Engineer: The target is a histidine kinase/DNA gyrase B/HSP90-like ATPase from Gammaproteobacteria.

Target sequence: MKTTIEMFLCLARETDDGLDDEQFMVMPMVNQAVEQQRHLLNGKNIDVDIDAQAYPSVVGHPQAFSIAVNNLVRNAFEHAFEGQGAVTIAITDHDLLIVNKMSNNADERYTPTDTPSSHGYGLGLGIVERLCERNGWSFSLNIEETRVSARLAW

Starting minibinder: NPPSSYFLDEEEKKKLLATFKKYLPEEDYQAIRRLMYRVYDDPREQKRDIEFAKELVKEIKEENQ

A model of the two together, with the target as the first chain:
């Protein structure tokens, strides 16, 4: 509840006048999100690999970006299947890609056609999509047999 | 006239806002209130934002039974 209400409040405040765009670095926000969500990995054998291919900056509202990234990292940590390379985070000049492995167990595998409705990861991803729309960023989620890929692009 | 599915009637809107007022700090409640009374250019965006509010009220009520 607290995380989701915080996300909605961010959206509500962005619909108000008076917020200016800022320029901010992506890497510190990714690092902060990973640290804030790290508790979700306790007792699990999950490796997180951050691959900074570039050190981009983004224009928009930094709180909205931080909230979006926190939600995406949280989803990846919550759904990750254990093992080496369980969660990877790649940063380029154009986008942020967060990938988590899915179980290879036949009983737990899904196909893309078996995904839930348009917001299969709940209310938070809908708000992420809306925040991205308001800031001129794009968001997409690709659910595959063995992995889920969340992309936030600018 | 837009379809009723795009908007809450005034009574439903007041009920949702009463929950936010009861459980949130005044500043946060006022931000949500302004969003819910905003005139949108695109009613589909308004519907999405209102649906977020409905789902959030549901979560608040479930946590505070």
């Amino acid at each position: 509840m607290k995380t989701t209400i915080e996300m909605f409040l961010c959206l509500a405040r962005e619909t108000d006048d008076g917020l200016d765009d800022e320029q901010f670095m992506v890497m510190p926000m990714v690092n902060q999100a990973v640290e804030q969500q790290r508790h979700l990995l306790n007792g699990k054998n999950i490796d997180v690999d951050i691959d900074a291919q570039a050190y981009p900056s983004v224009v928009g509202h930094p709180q909205a970006f931080s909230i979006a990234v926190n939600n995406l990292v949280r989803n990846a940590f919550e759904h990750a299947f254990e093992g080496q390379g369980a969660v990877t985070i790649a940063i380029t000049d154009h986008d942020l890609l967060i990938v988590n492995k899915m179980s290879n167990n036949a009983d737990e595998r899904y196909t893309p056609t078996d995904t839930p409705s348009s917001h299969g990861y709940g209310l938070g991803l809908g708000i992420v999509e809306r925040l991205c729309e308001r800031n001129g960023w794009s968001f997409s989620l690709n659910i595959e047999e063995t992995r889920v890929s969340a992309r936030l692009a600018w | 006239n837009p379809p009723s599915s795009y908007f809450l009637d005034e009574e439903e809107k007041k009920k949702l806002l009463a929950t936010f007022k009861k459980y949130l700090p005044e500043e946060d409640y006022q931000a949500i209130r302004r969003l819910m009374y905003r005139v949108y250019d695109d009613p589909r965006e308004q519907k999405r934002d209102i649906e977020f509010a409905k789902e959030l009220v549901k979560e608040i009520k479930e946590e505070n039974q």

Analyst: Every structure and binding outcome here comes from computation, and none from measurement.

Engineer: With the starting binder as the baseline, does R38Y/E59L/E63G leave binding intact?

Analyst: No, predicted binding is severely impaired, with no reliable placement on the target. In the baseline, binder Arg38 hydrogen-bonds to target Thr15 and pairs with Asp16, while binder Glu63 rests against target Met1 and Glu59 only grazes it. Tyrosine cannot keep the salt bridge and glycine may loosen the helix, but the effects cannot be separated.

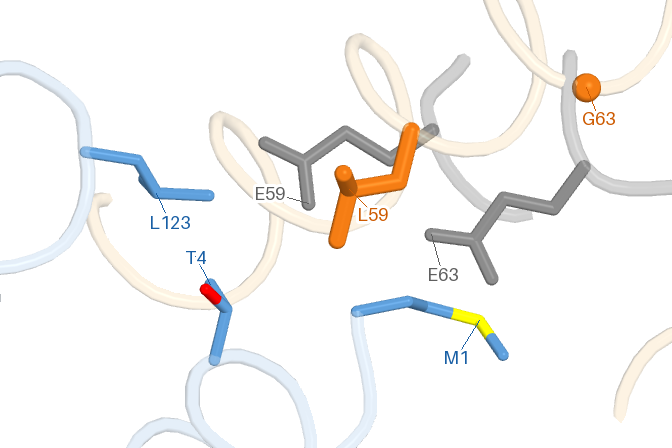
E59L and E63G overlaid on the baseline pose near target Met1, Thr4 and Leu123, with old side chains gray, new ones orange and target residues blue. Throughout, dashed lines are the polar contacts of just the one model drawn; the text follows the consensus of the predictions, so the two can differ.

Engineer: Should I expect Q46Y/F52L/E59M to leave binding intact, or change it?

Analyst: Expect it to change for the better, making this the new baseline. Binder Leu52 keeps phenylalanine's contacts with target Phe8, Leu123, Gly126, Ile127 and Arg130, though not Leu11. Met59 settles against target Met1 and Leu123, while position 46 makes no lasting contact either way. Better hydrophobic packing may outweigh the loss of binder Glu45's salt bridge to target Arg130, but no single change can take the credit.

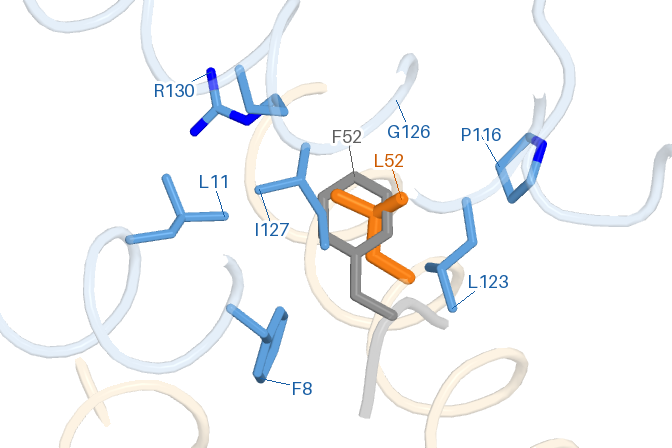
F52L among target Phe8, Leu11, Leu123, Gly126, Ile127 and Arg130.

Engineer: Would you expect R48K to destabilise the complex?

Analyst: No, the complex is likely stabilised, and this mutant becomes the baseline. Binder Arg48, in helix 3, pairs with target Glu129 and Glu133 but puts its positive charge near Arg130. Lysine keeps the Glu133 bridge and packs against Arg130 without that close approach of charges, and binder Glu45 regains its Arg130 bridge. Reduced repulsion plausibly explains the gain.

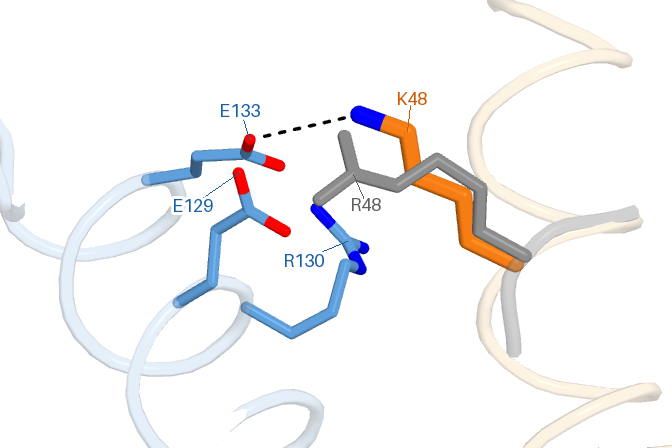
R48K beside target Glu129, Arg130 and Glu133.

Engineer: Is L52Q a neutral change as far as binding goes?

Analyst: No, it is predicted to be highly detrimental. Binder Gln52 still touches target Phe8 and Leu123 and hydrogen-bonds to Arg130 and the Gly126 backbone, but loses leucine's packing against Gly126, Ile127 and Arg130. Those hydrogen bonds probably cannot repay the cost of taking an amide out of water and into a largely hydrophobic site.

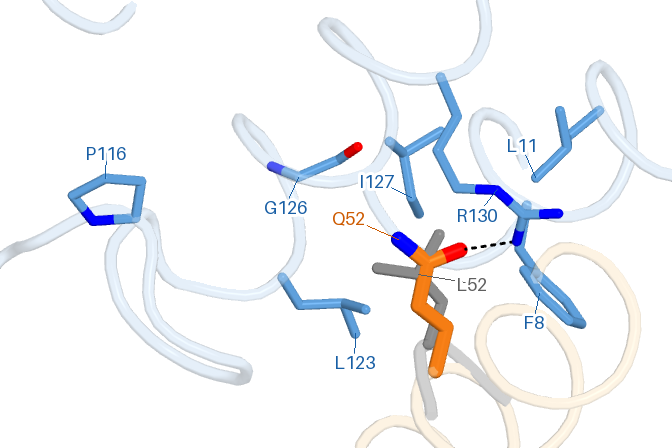
L52Q among target Phe8, Leu123, Gly126, Ile127 and Arg130.

Engineer: Does E51R leave binding intact?

Analyst: Yes, predicted binding is essentially untouched, and the baseline stays. Binder Glu51 in helix 3 has no regular partner, and arginine only brushes target Ser118 and His119. The position seems too peripheral for a charge reversal to matter.

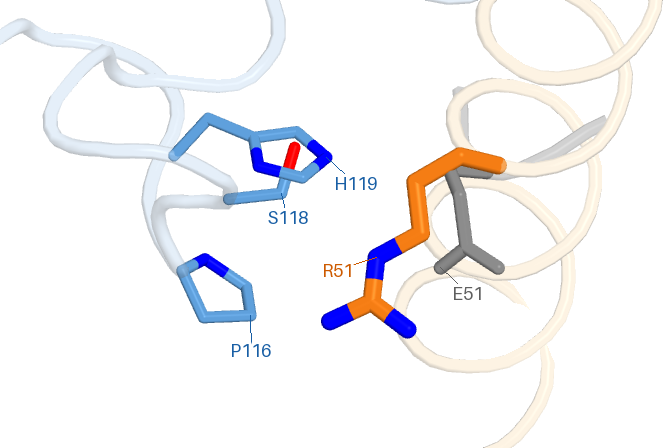
E51R near target Pro116, Ser118 and His119.

Engineer: Should I expect E27W to preserve binding, or alter it?

Analyst: Expect a large turn for the worse, with no dependable model of the complex. Binder Glu27 in helix 2 hardly reaches target Arg13, so its contacts don't explain this. Losing a negative charge near that arginine, or adding a bulky ring, might be responsible.

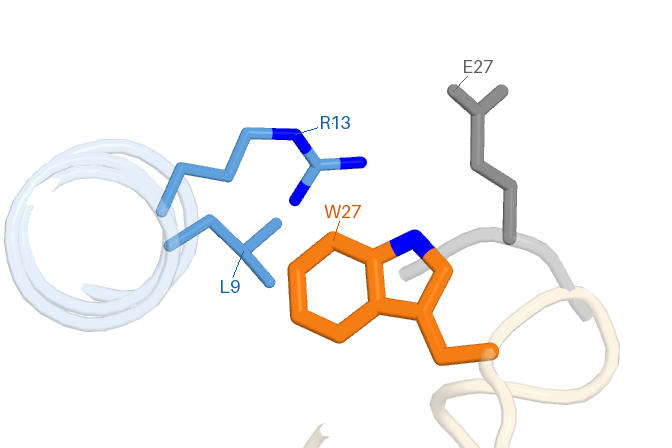
E27W overlaid on the baseline pose near target Leu9 and Arg13.

Engineer: Would you expect I32V to destabilise the complex?

Analyst: No, its stability likely stays the same, so the baseline holds. Binder Ile32 in helix 2 lies against target Phe8 and Leu9. The shorter valine gives up Leu9 but still covers Phe8, which appears to be enough.

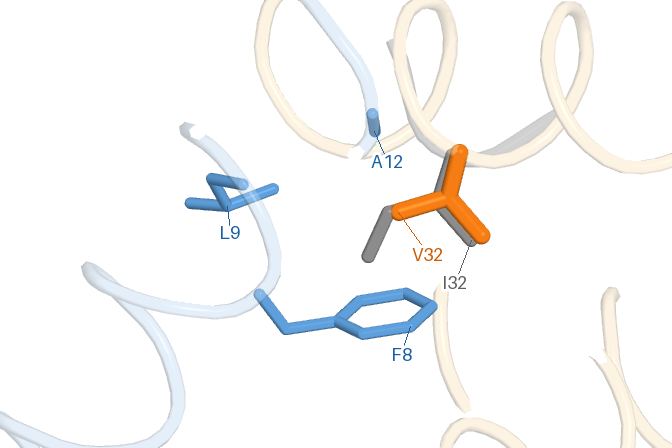
I32V beside target Phe8, Leu9 and Ala12.

Engineer: Is L35F/Y46N/M59Q neutral for binding?

Analyst: Yes, it is predicted to be neutral and is not carried forward. Binder Leu35 touches target Ala12, whereas phenylalanine also reaches Phe8, Leu11 and Thr15. Binder Gln59 keeps target Leu123, loses Met1 and hydrogen-bonds to Thr4, while position 46 stays out of contact. Binder Tyr40 and Ile60 lose their packing on target Thr15 and Ile5, so gains and losses may cancel.

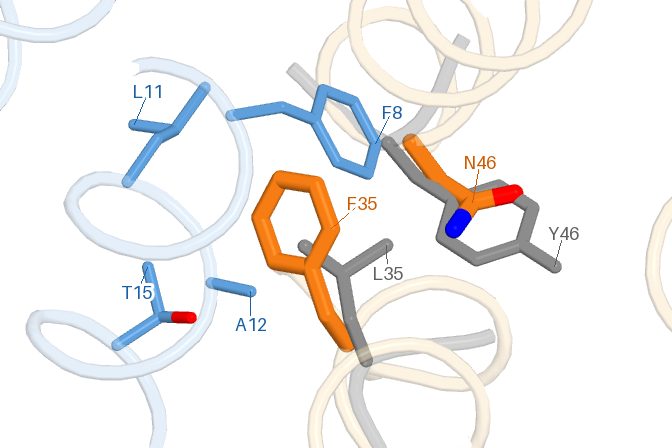
L35F and Y46N, shown with target Phe8, Leu11, Ala12 and Thr15.

Engineer: Does N1S leave binding intact?

Analyst: Yes, modelled binding is much the same, and the baseline stays. Neither asparagine nor serine at the binder's N-terminus makes a lasting contact with the target.

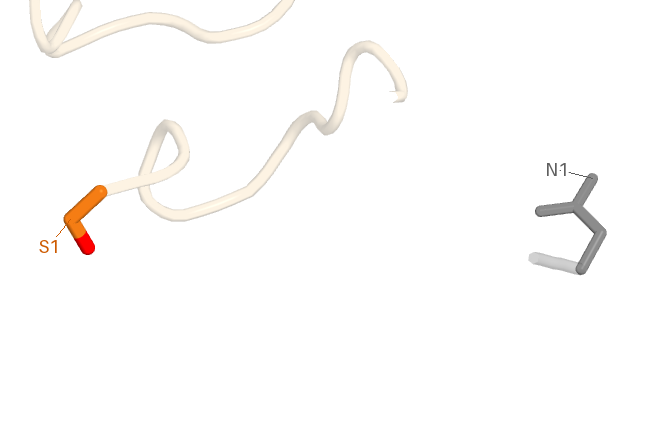
N1S with the baseline overlaid on the mutant's pose, and no target residue near enough to draw.

Engineer: Should I expect L24M/E55N/M59Q to leave binding as it is, or shift it?

Analyst: Expect it to stay as it is, along with the baseline. Binder Met24 only skims target Ile5, where leucine packs, and Asn55 largely gives up glutamate's contacts with target Pro116 and Leu123. Binder Gln59 trades packing for hydrogen bonds to target Thr4 and the Met1 backbone. These edge contacts seem either dispensable or replaceable.

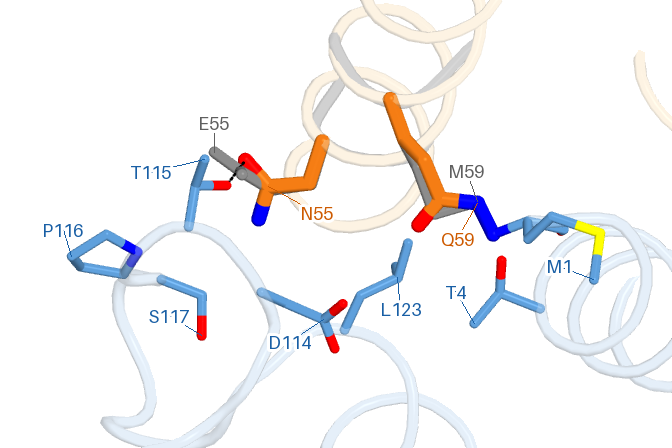
M59Q and E55N near target Met1, Thr4, Pro116 and Leu123.

Engineer: Would you expect E27D/A31E/K58P to destabilise the complex?

Analyst: Yes, it is likely destabilised severely, and no convincing pose emerges. Binder Ala31 sits against target Arg13, where glutamate may be too large despite its favourable charge. Aspartate shortens the already marginal reach of binder position 27. Binder Lys58 has no regular target contact, but proline could break helix 3, which carries much of the interface. Any of these could contribute.

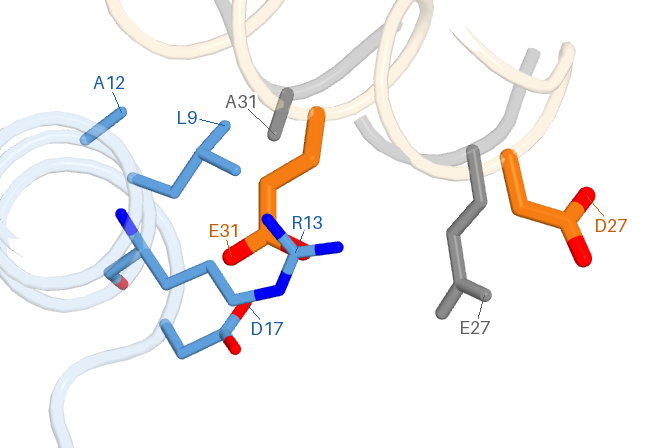
A31E and E27D overlaid on the baseline pose near target Leu9, Ala12, Arg13 and Asp17.

Engineer: Is R34E/R38N/E45D neutral as far as binding goes?

Analyst: No, it is predicted to be very damaging. In the baseline, binder Arg34 and Arg38 form salt bridges with target Asp16, Arg38 also hydrogen-bonds to the Thr15 and Asp16 backbone, and binder Glu45 pairs with target Arg130. None of the replacements holds a contact, and the binder shifts position. Charge and reach probably both matter, though the individual costs are unknown.

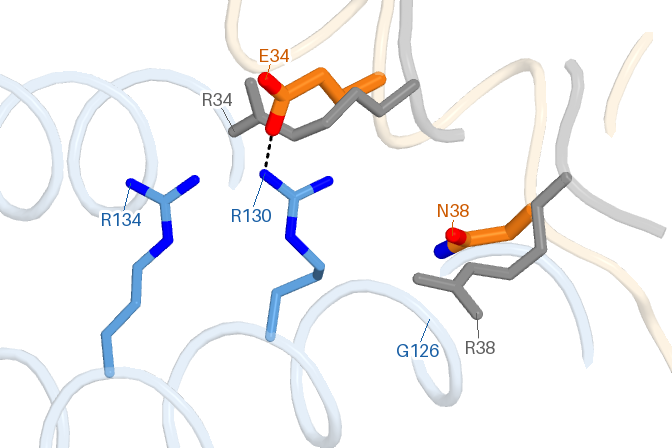
R38N and R34E with the baseline overlaid on the mutant's pose, shown with target Gly126, Arg130 and Arg134.

Engineer: Does M59Q on its own leave binding intact?

Analyst: Yes, predicted binding is essentially unchanged, so the baseline keeps methionine. Binder Met59 packs against target Met1, Thr4 and Leu123, whereas glutamine just hydrogen-bonds to Thr4. Unlike position 52, this spot seems to accept an amide, perhaps because it is more exposed.

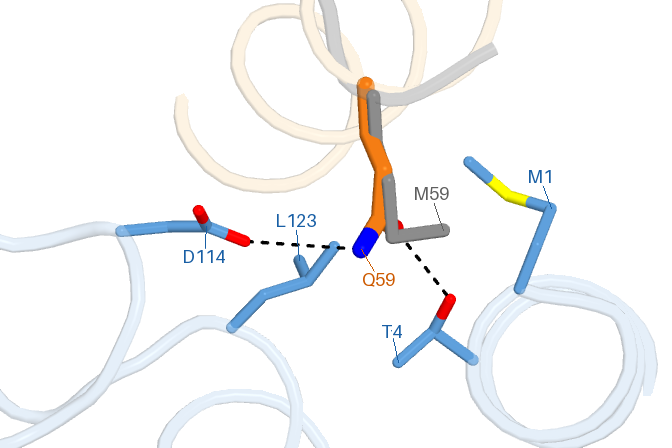
M59Q near target Met1, Thr4 and Leu123.

Engineer: Should I expect I32T to preserve binding, or change it?

Analyst: Expect it to change for the worse. Binder Thr32 makes only glancing contact with target Phe8 and Leu9, and binder Tyr40 loses its packing on target Thr15. Threonine is about the size of the tolerated valine, so its polar hydroxyl facing a hydrophobic patch is the likely cause.

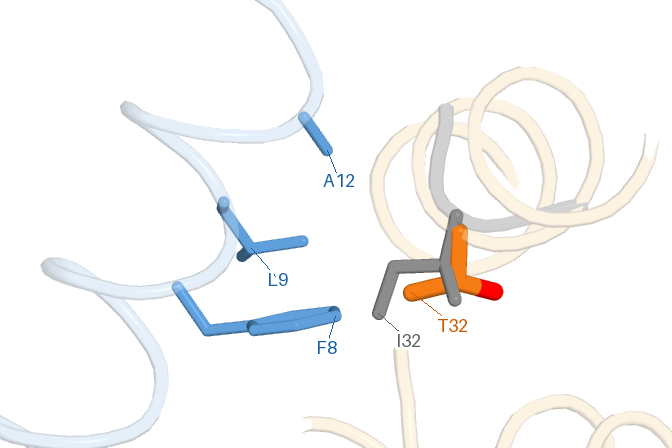
I32T beside target Phe8, Leu9 and Ala12.

Engineer: Would you expect I32L/A53H/E55N to destabilise the complex?

Analyst: Yes, it is likely destabilised greatly, with no trustworthy placement of the binder. Binder Ala53 sits directly against target Phe8, where histidine may not fit, and leucine reshapes the side chain that position 32 presents to the same ring. E55N is tolerated in an earlier combination, so suspicion falls on the other two without deciding between them.

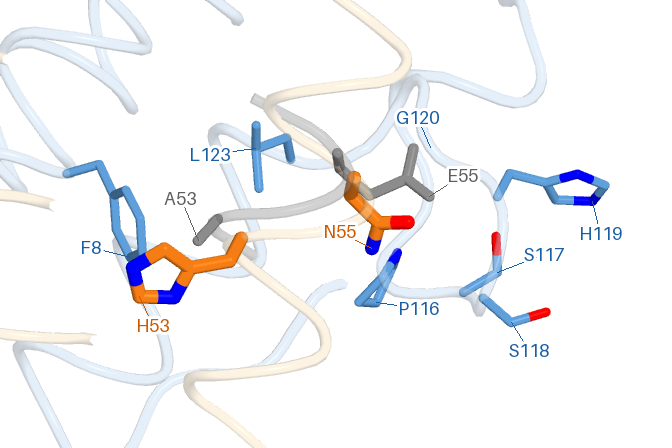
E55N and A53H, shown with target Phe8, Pro116, Ser117 and Leu123.

Engineer: Is D28F/E45K/K48R neutral for binding?

Analyst: No, it is predicted to be strongly detrimental, leaving the pose unresolved. Phenylalanine cannot keep binder Asp28's salt bridge to target Arg13, and Lys45 would face target Arg130 with a like charge. Binder Arg48 is compatible with a well-defined pose in earlier designs, so the other two changes probably do most of the harm.

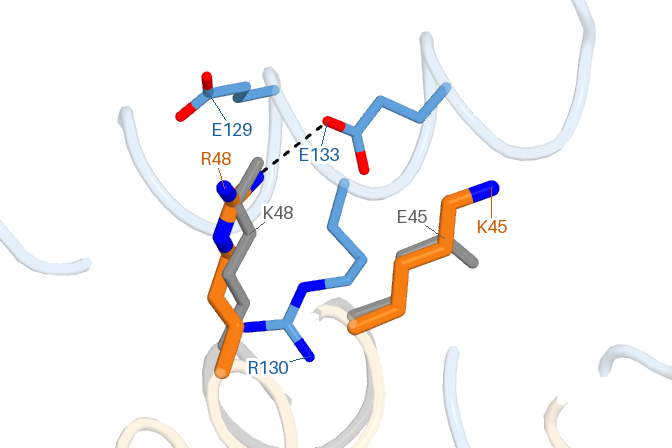
K48R and E45K near target Glu129, Arg130 and Glu133.

Engineer: Which design comes out best overall?

Analyst: The one carrying Q46Y/R48K/F52L/E59M. Its modelled interface is well defined, and it is predicted to bind far better than the starting design.

Final sequence: NPPSSYFLDEEEKKKLLATFKKYLPEEDYQAIRRLMYRVYDDPREYKKDIELAKELVKMIKEENQ

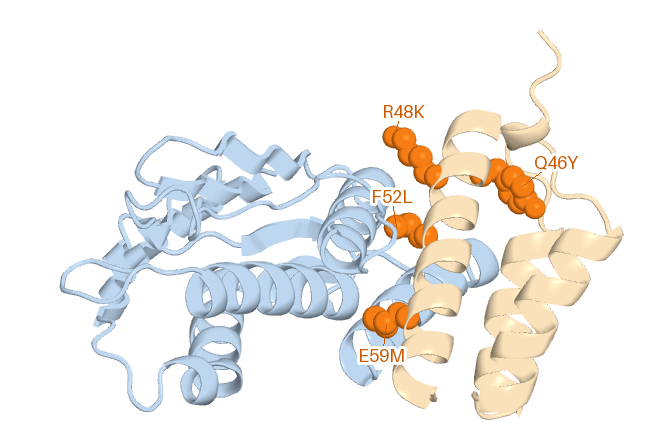
The whole final complex, with the target pale blue, the binder pale orange and side chains that differ from the start as orange spheres.

Engineer: What does this target want from a binder?

Analyst: The predictions favor a hydrophobic centre over target Phe8, Leu9, Leu123 and Ile127. That means leucine at binder position 52 and isoleucine or valine at 32, supported by Leu35, Leu56 and a small Ala53.

Around it they favor matched charges: binder Asp28 for target Arg13, Arg34 and Arg38 for target Asp16, Glu45 and Asp49 for target Arg130, and lysine rather than arginine at 48 for target Glu133. Of these, only the choice at 48 is isolated by a single change. Binder positions 1 and 51 look permissive, and 59 takes methionine or glutamine.

They disfavor polar side chains at binder positions 32 and 52 and tryptophan at 27. Less certainly, since the evidence comes from combined changes, they argue against bulk at 31 or 53, proline within helix 3, and removing or reversing the charges that pair with the target.